Substitutions in a nanobody against a PadR family regulator

The target is a PadR family transcriptional regulator from Thalassobaculum.

Target sequence: MSIQEILHEEWRIAILTSLKALPGSVGYEGLLQKLVASYHHYYLTRDEMQSELRWLRDAGLVRLHDNVTPSRITYTATLSDKGLAVAEGRLRAAGVRLPGE

Starting nanobody, numbered sequentially rather than by an antibody scheme: QVQLVESGGGLVQAGGSLRLSCAASGFDLSESWNWWYRQAPGKEREWVAAIEPGGGDTWYADSVKGRFTISRDNAKNTVYLQMNSLKPEDTAVYYCNVLLSIRRHSLTSYWGQGTQVTVSA

The two are predicted to dock like this:
């Protein structure tokens, strides 16, 4: 497994566990960036965070709401039931690291 | 054991001020994100203010910007919410919340029991 693949797996579990900890398991992308940086020391750019959120949506682990402004789209993510199971380590998803590993 | 205890709520007239306290035990508040939320009767719990770990930046909901200030006293392991220019719309139970990382890839939310704030016209 490449360094880049390992890093993406780490980012994804960090995002999922951060999202799980928020009320309603709902989080704005900017807040998720800061939580991942604060607790896990992964410093994703806005583009990297958006790319990971789209990947997680496509894997069925989150749902995304598009916040459309004249200048850009940002995301609000909601943890799915499957995403919660992965964040708790009850389900293994390819491309996502198990929590605590 | 992680505990959060809010205090400082009460009855106050519109335009008045209150300072809420959230005393923490079982962990170091300075190493976590600390939040204030509130819940009015019949409404969902809503975010009010946040302070980042360390010497941390502060963040506020639009409805309270310029009126409320979150702060942390690390020596007392306590988070405060200074509420000025209070309005009847600020009437709610106020909750302290902390996010803690106990083990790798683990992030858990802890809540206090809340303190009632009532703002009369």
């Amino acid at each position: 497994m490449s360094i880049q693949e390992i890093l993406h797996e780490e980012w994804r579990i960090a995002i999922l566990t951060s999202l799980k900890a928020l009320p309603g398991s709902v989080g704005y992308e900017g807040l998720l960036q800061k939580l991942v940086a604060s607790y896990h020391h992964y410093y994703l750019t806005r583009d990297e965070m958006q790319s990971e959120l789209r990947w997680l949506r496509d894997a069925g682990l989150v749902r995304l709401h598009d916040n459309v402004t004249p200048s850009r789209i940002t995301y609000t993510a909601t943890l799915s039931d499957k995403g919660l199971a992965v964040a708790e380590g009850r389900l293994r998803a390819a491309g996502v690291r198990l929590p605590g590993e | 054991q992680v505990q959060l205890v809010e205090s400082g709520g009460g009855l106050v007239q519109a335009g008045g001020s209150l300072r809420l306290s959230c005393a923490a035990s079982g962990f170091d508040l300075s190493e976590s994100w600390n939040w204030w939320y509130r819940q009015a009767p019949g409404k969902e719990r809503e975010w009010v203010a946040a302070i980042e770990p360390g010497g941390g930046d502060t963040w506020y909901a639009d409805s309270v910007k310029g009126r409320f200030t979150i702060s942390r006293d690390n020596a007392k392991n306590t988070v405060y919410l200074q509420m000025n220019s209070l309005k009847p719309e600020d009437t709610a139970v106020y909750y302290c919340n902390v996010l803690l990382s106990i083990r790798r890839h683990s992030l858990t939310s802890y809540w206090g029991q809340g303190t009632q704030v009532t703002v009369s016209a």

All structures and effects on binding described here are computed predictions, not laboratory measurements.

1. Q: How would S101K change the binder's engagement with the target? A: It strengthens predicted engagement. Ser101, in the binder's CDR3 loop, only grazes target Tyr39, whereas lysine lies against that residue and hydrogen bonds to its backbone. A long side chain with a donor at its tip seems to suit this spot, even though binder Leu107 loses its contact with target Ala21. This mutant becomes the working design.

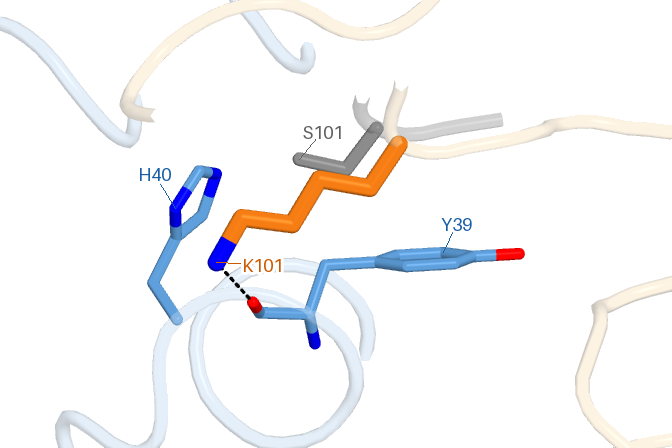
S101K beside target Tyr39 and His40, with the old side chain in gray, the new one in orange and target residues in blue. Only one of the repeated predictions is pictured each time, with dashes for its possible hydrogen bonds; the discussion ignores those that don't recur across predictions.

2. Q: Could you say whether K101V is a favourable change? A: No, it is predicted to be unfavourable. Valine still rests against target Tyr39, but its side chain cannot make lysine's hydrogen bond. Contacts gained elsewhere do not compensate, which suggests that lysine's reach and polar tip matter. Lys101 stays.

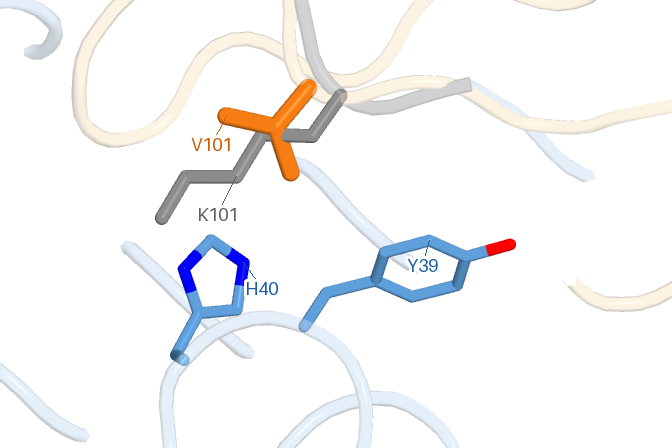
K101V with target Tyr39 and His40.

3. Q: What verdict would you give R104Y? A: Unfavourable; predicted binding goes down. In CDR3, Arg104 forms a salt bridge with target Glu10 and a hydrogen bond to the backbone of target Glu101. Tyrosine packs against both glutamates and hydrogen bonds to target Glu10 and Tyr42, but it is uncharged. This acidic patch probably prefers a positive partner, and the working design keeps arginine.

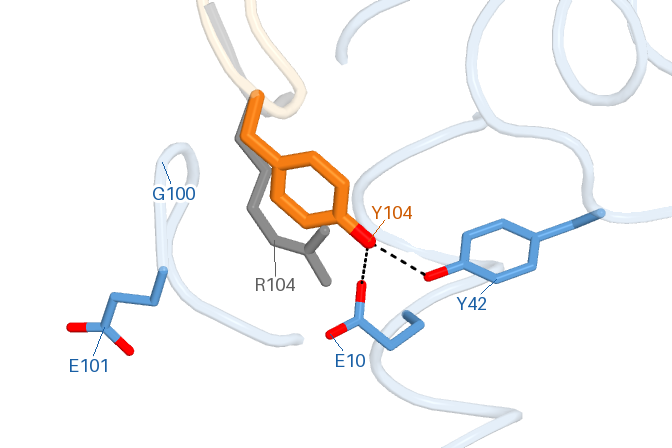
R104Y among target Glu10, Tyr42, Gly100 and Glu101.

4. Q: Is R104Y together with H105E deleterious to binding? A: Yes, the model finds it deleterious. The binder's His105 normally hydrogen bonds to target Glu10 and the Gly100 backbone while sitting against Ile13 and Pro99. Glutamate here makes no lasting contact, and the neighbouring tyrosine merely brushes target Gly100. This stretch of CDR3 appears to let go, and neither substitution is kept.

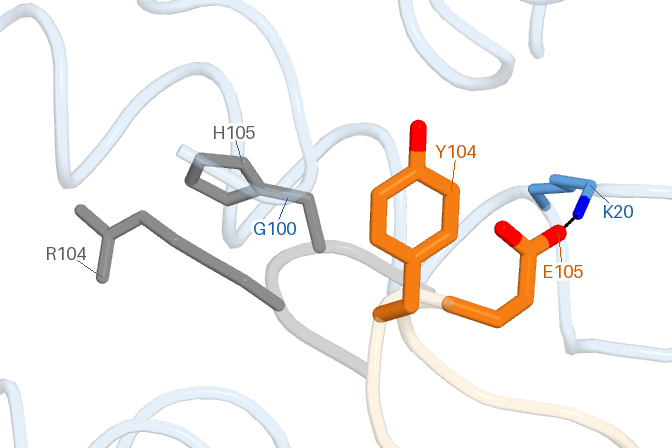
R104Y and H105E near target Lys20 and Gly100, with the old binder overlaid on the new pose.

5. Q: Can a mutant with W33A and S109F out-bind the working design? A: No, it is predicted to fall short. Trp33, in CDR1, covers target Leu31, Lys34, Leu35 and Tyr39 and hydrogen bonds to Ser38. Alanine retains only the packing and backbone hydrogen bond with Tyr39. In CDR3, Phe109 trades serine's hydrogen bond to the target's Ala21 backbone for contact with Pro23. Losing the broad tryptophan ring is a plausible cost, though either substitution could contribute. Both are dropped.

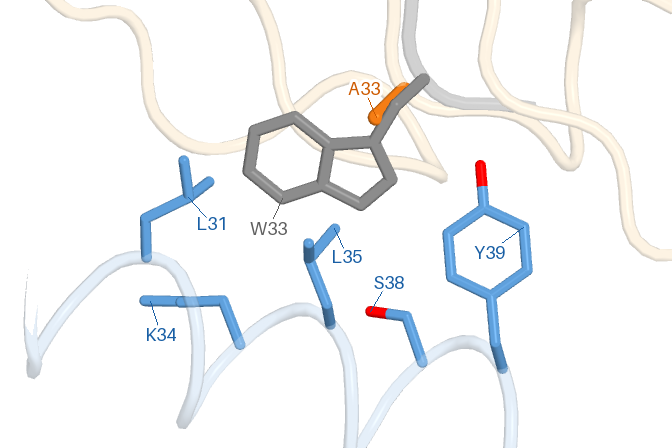
W33A against target Leu31, Lys34, Leu35, Ser38 and Tyr39.

6. Q: How would S32E with E52D change engagement? A: It greatly weakens predicted engagement. Glu52, in CDR2, forms a salt bridge with target Lys34, and aspartate, with the same charge on a shorter side chain, apparently cannot reach. CDR1 position 32 only skims target Tyr39 before and after. The broken bridge is the visible loss, but the added charge at 32 may also hurt. The working design is unchanged.

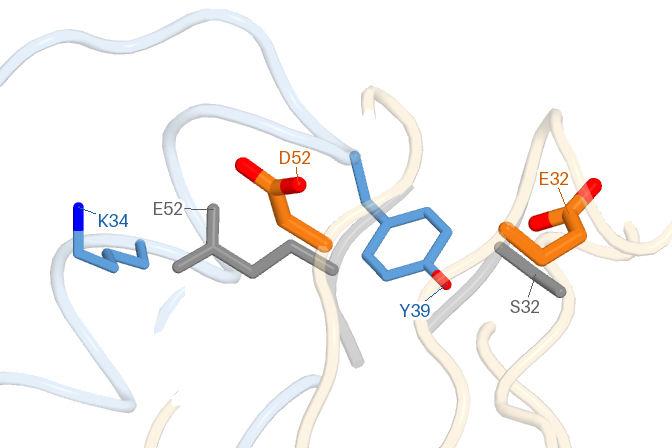
S32E and E52D with target Lys34 and Tyr39.

7. Q: Would you call S32A with W59Q a favourable change? A: Yes, the prediction is favourable. Like serine, binder Ala32 hardly meets target Tyr39. In CDR2, Gln59 gives up most of tryptophan's contact with target Lys34, and elsewhere binder Leu99 stops packing against target Ala21. The contacts do not explain the gain. Both substitutions enter the working design.

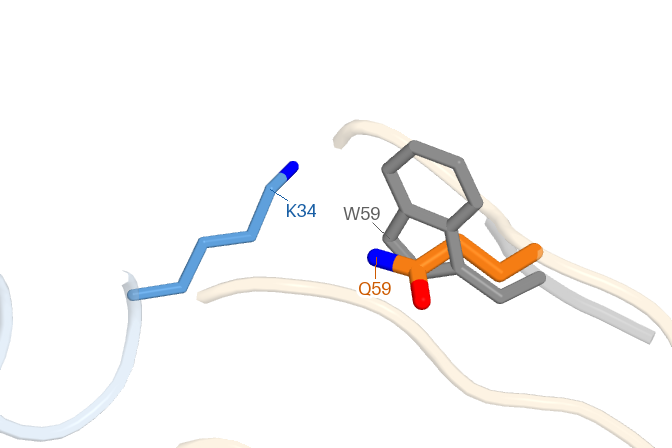
W59Q beside target Lys34.

8. Q: What is the verdict on W33I with E52W? A: Unfavourable; computed binding drops sharply. Binder Ile33 holds on to target Leu35 and Tyr39 but loses Leu31, Lys34 and the hydrogen bond to Ser38. The new Trp52 covers much of that helix surface, at the price of the salt bridge to target Lys34. Nonpolar bulk seems a poor replacement for these polar interactions, and the pair is discarded.

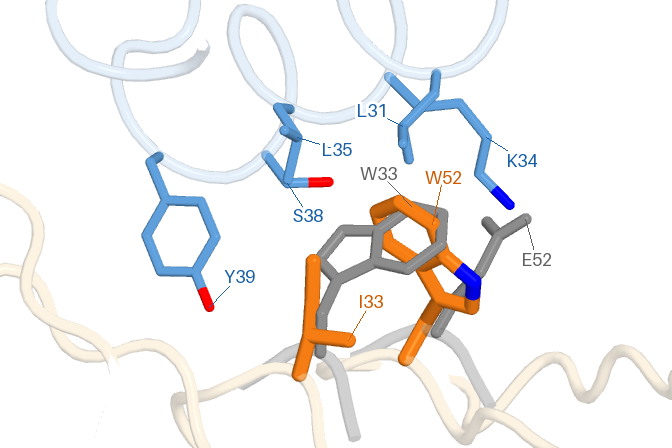
W33I and E52W facing target Leu31, Lys34, Leu35, Ser38 and Tyr39.

9. Q: Is the combination of L107S and S109G deleterious? A: Yes, severely so in the prediction. In the working design, CDR3's Leu107 nestles against target Ser18 and Tyr39, while binder Ser109 lightly touches target Ala21. The mutant cannot be placed reliably on the target, so its contacts are unknown. Removing a hydrophobic side chain while adding a flexible glycine may unsettle the loop. Neither is carried forward.

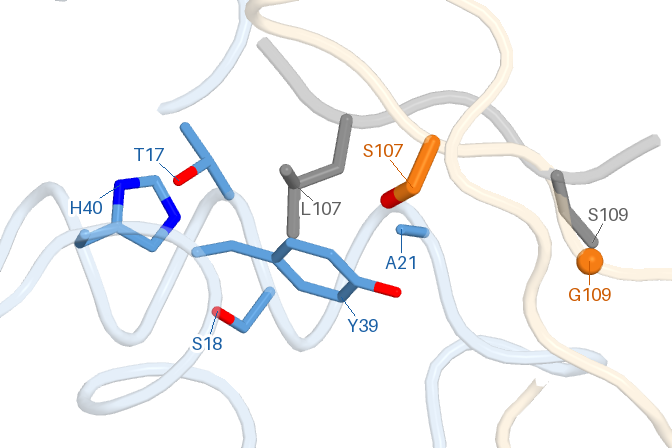
L107S and S109G with target Thr17, Ser18, Ala21, Tyr39 and His40.

10. Q: Can the L99I and S106I mutant out-bind the working design? A: Yes, by a wide predicted margin. Both positions lie in CDR3. Ile99 keeps leucine's packing and backbone hydrogen bond with target Tyr39, but leans on Ala21 instead of Leu35. Ile106 just reaches target Pro99 and Gly100, where serine had no stable contact. Nearby, binder His105 gains a backbone hydrogen bond to target Thr17, and binder Leu107 adds packing against target Ala21 and His40. The pair may seat the whole loop better, and both join the working design.

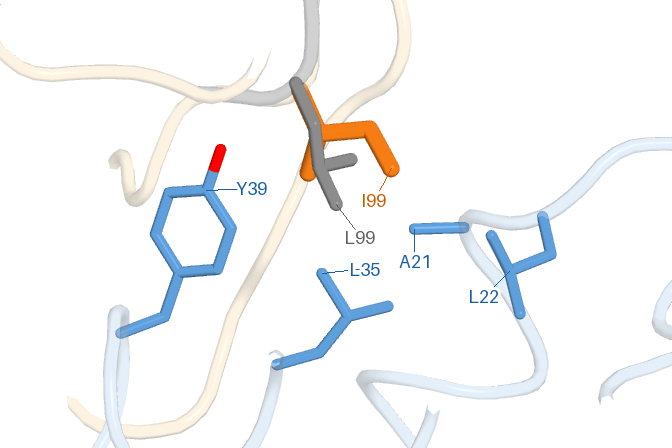
L99I among target Ala21, Leu22, Leu35 and Tyr39.

11. Q: What would K101Y with R104G do to engagement? A: It weakens modelled engagement drastically. These substitutions remove the lysine that bonds to the backbone of target Tyr39 and the arginine that pairs with target Glu10. No trustworthy arrangement of the complex emerges. The result fits the earlier setbacks from replacing either residue alone, and both positive side chains stay.

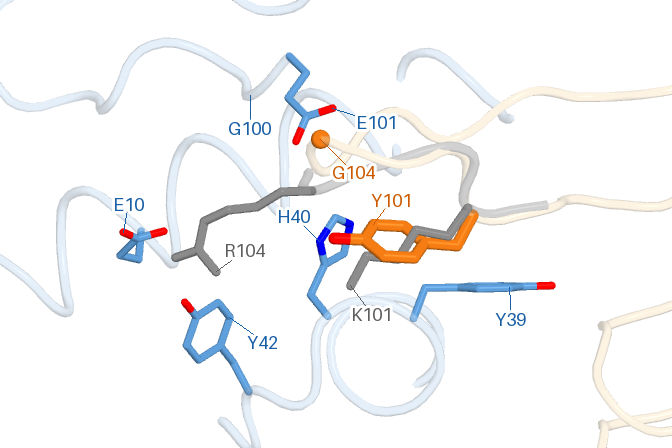
K101Y and R104G with target Glu10, Tyr39, His40, Tyr42, Gly100 and Glu101.

12. Q: Is I99F with S109R a favourable change? A: No, it is predicted to be strongly unfavourable. Binder Phe99 adds contact with target Leu22 and Leu35, while binder Arg109 hydrogen bonds to the target's Ala21 backbone and lies against Pro23. However, binder Leu107 loses target His40, and framework Trp111 loses target Pro23. The larger side chains may make their contacts by displacing their neighbours. The pair is set aside.

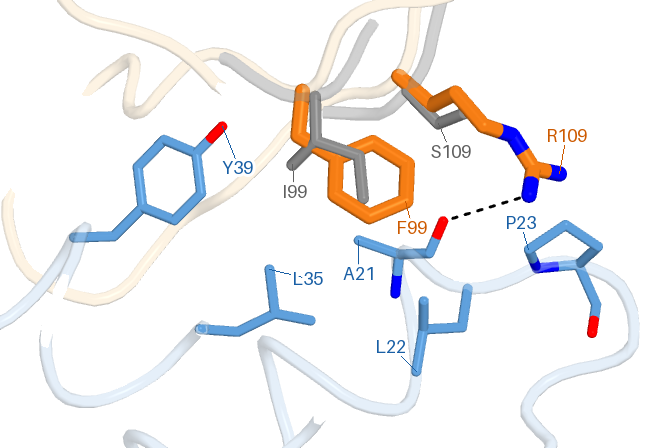
I99F and S109R near target Ala21, Leu22, Pro23, Leu35 and Tyr39.

13. Q: How would you judge I99M with R103L? A: Unfavourable; expected binding declines. Like phenylalanine, methionine reaches target Leu22 and Leu35, and again binder Leu107 loses a contact, this time with target Ala21. Further along CDR3, Leu103 lacks arginine's faint contact with target Gly100. Extra reach at 99 may disturb the loop, although the lost charge at 103 could matter too. The working design stands.

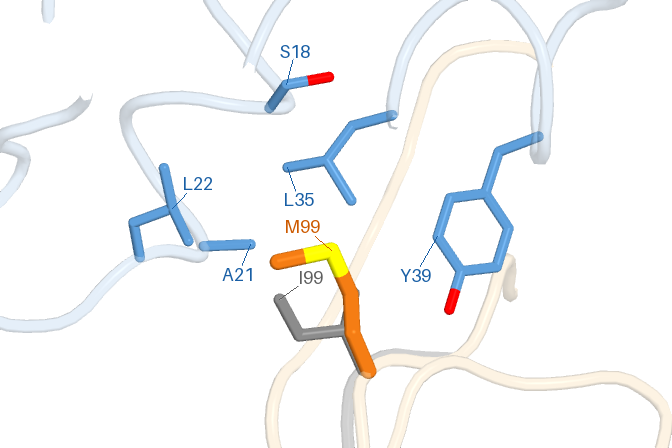
I99M with target Ser18, Ala21, Leu22, Leu35 and Tyr39.

14. Q: Is W33Q with K101M deleterious to binding? A: Yes, the computed loss is large. Glutamine removes the aromatic surface that CDR1 lays on the target helix from Leu31 to Tyr39. Methionine is about as long as lysine but lacks its donor for the target's Tyr39 backbone. The model finds no dependable binding position, perhaps because neighbouring anchors are removed together. Neither substitution is adopted.

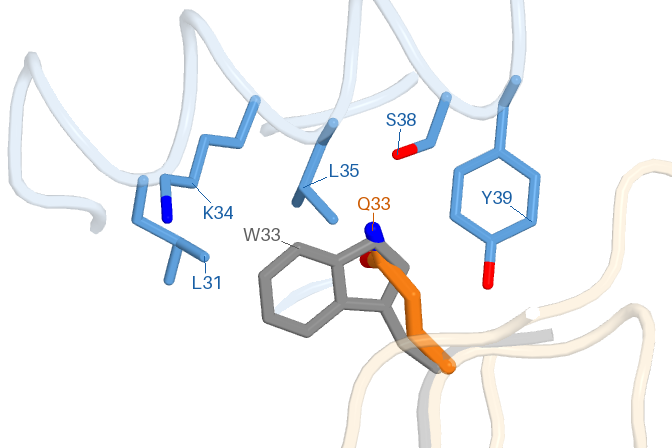
W33Q by target Leu31, Lys34, Leu35, Ser38 and Tyr39, with the mutant overlaid on the earlier design's pose.

15. Q: Can H105E alone out-bind the working design? A: No, it falls far short in the prediction. Glutamate preserves histidine's contacts with target Ile13, Thr17 and Gly100, and even forms a salt bridge with target Arg97. But it loses the packing against target Pro99, and where histidine hydrogen bonded to target Glu10, negative charges now face each other. That repulsion probably outweighs the new bridge, and His105 remains.

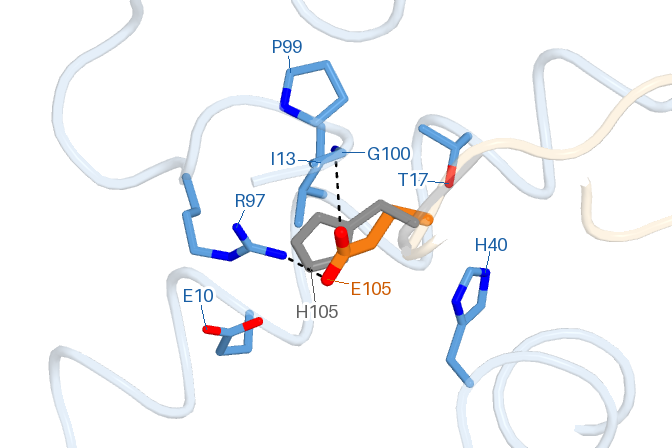
H105E among target Glu10, Ile13, Thr17, His40, Arg97, Pro99 and Gly100.

16. Q: How would A32V with R104D alter engagement? A: It weakens predicted engagement. Binder Val32 packs against target Tyr39 more fully than alanine does. Binder Asp104 keeps the backbone hydrogen bond with target Gly100, but loses arginine's salt bridge to Glu10 and its bond to the Glu101 backbone. As with R104Y, the likely cost is taking a positive charge away from an acidic patch. Both substitutions are left behind.

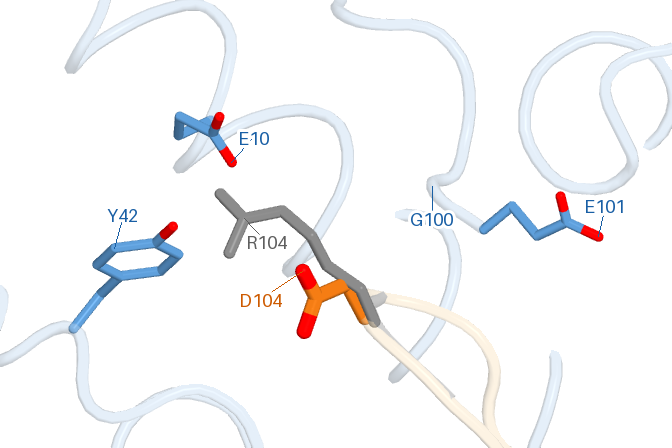
R104D with target Glu10, Tyr42, Gly100 and Glu101.

17. Q: Could you say whether W33F with H105E is favourable? A: No, it is highly unfavourable in the model. Binder Phe33 preserves much of tryptophan's packing but loses target Leu31 and the hydrogen bond to Ser38. Binder Glu105 again bridges to target Arg97 while sitting close to Glu10, and binder Arg104 loses its hold on target Gly100. Since H105E alone already brings a large predicted loss, phenylalanine's own effect is unclear. Neither is kept.

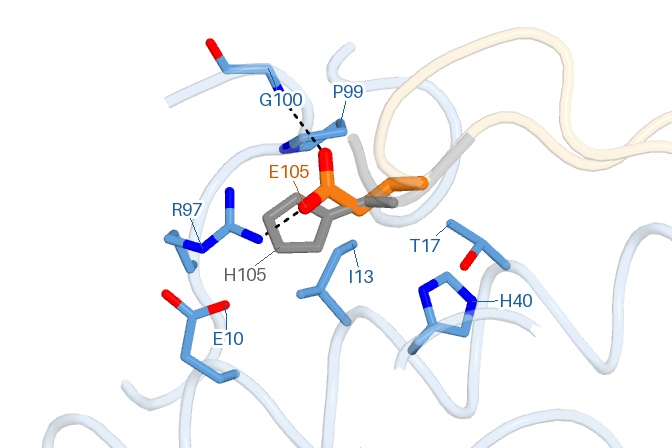
H105E in the double mutant, with target Glu10, Ile13, Thr17, His40, Arg97, Pro99 and Gly100.

The best design overall is mutant 10, which carries S32A, W59Q, L99I, S101K and S106I. It is predicted to bind far better than the starting nanobody, and its interface is modelled with confidence.

Final sequence: QVQLVESGGGLVQAGGSLRLSCAASGFDLSEAWNWWYRQAPGKEREWVAAIEPGGGDTQYADSVKGRFTISRDNAKNTVYLQMNSLKPEDTAVYYCNVILKIRRHILTSYWGQGTQVTVSA

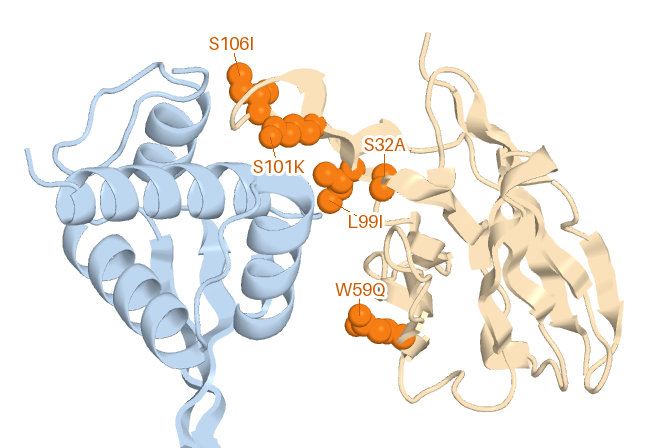
The whole final complex, with the target in pale blue, the binder in pale orange and side chains that differ from the start as orange spheres.

So what does this target want from a binder? Along the target helix from Leu31 to Tyr39, the predictions favour a broad aromatic side chain that can hydrogen bond, Trp33, and an acid long enough to reach target Lys34, Glu52. They also favour Lys101 as a long donor to the backbone of target Tyr39. Around target Ala21 and Tyr39, they favour medium-sized hydrophobic residues, the binder's Ile99 and Leu107. Binder Trp35 adds packing against target Leu31, as do framework Tyr37 and Trp111 against target Pro23.

Near target Glu10 and the target's C-terminal tail, the predictions favour a positive Arg104 and a ring that both packs and hydrogen bonds, His105. The binder's Ile99 with Ile106, and Ala32 with Gln59, are supported only as pairs.

The predictions argue against an acid at binder position 105 and against giving up the positive side chains at 101 and 104. Less certainly, because the evidence comes from double mutants, they also discourage shrinking 33, 52 or 107 and putting longer or bulkier residues at 99 and 109. New contacts tend not to help predicted binding when they cost an existing salt bridge, hydrogen bond or a neighbour's packing.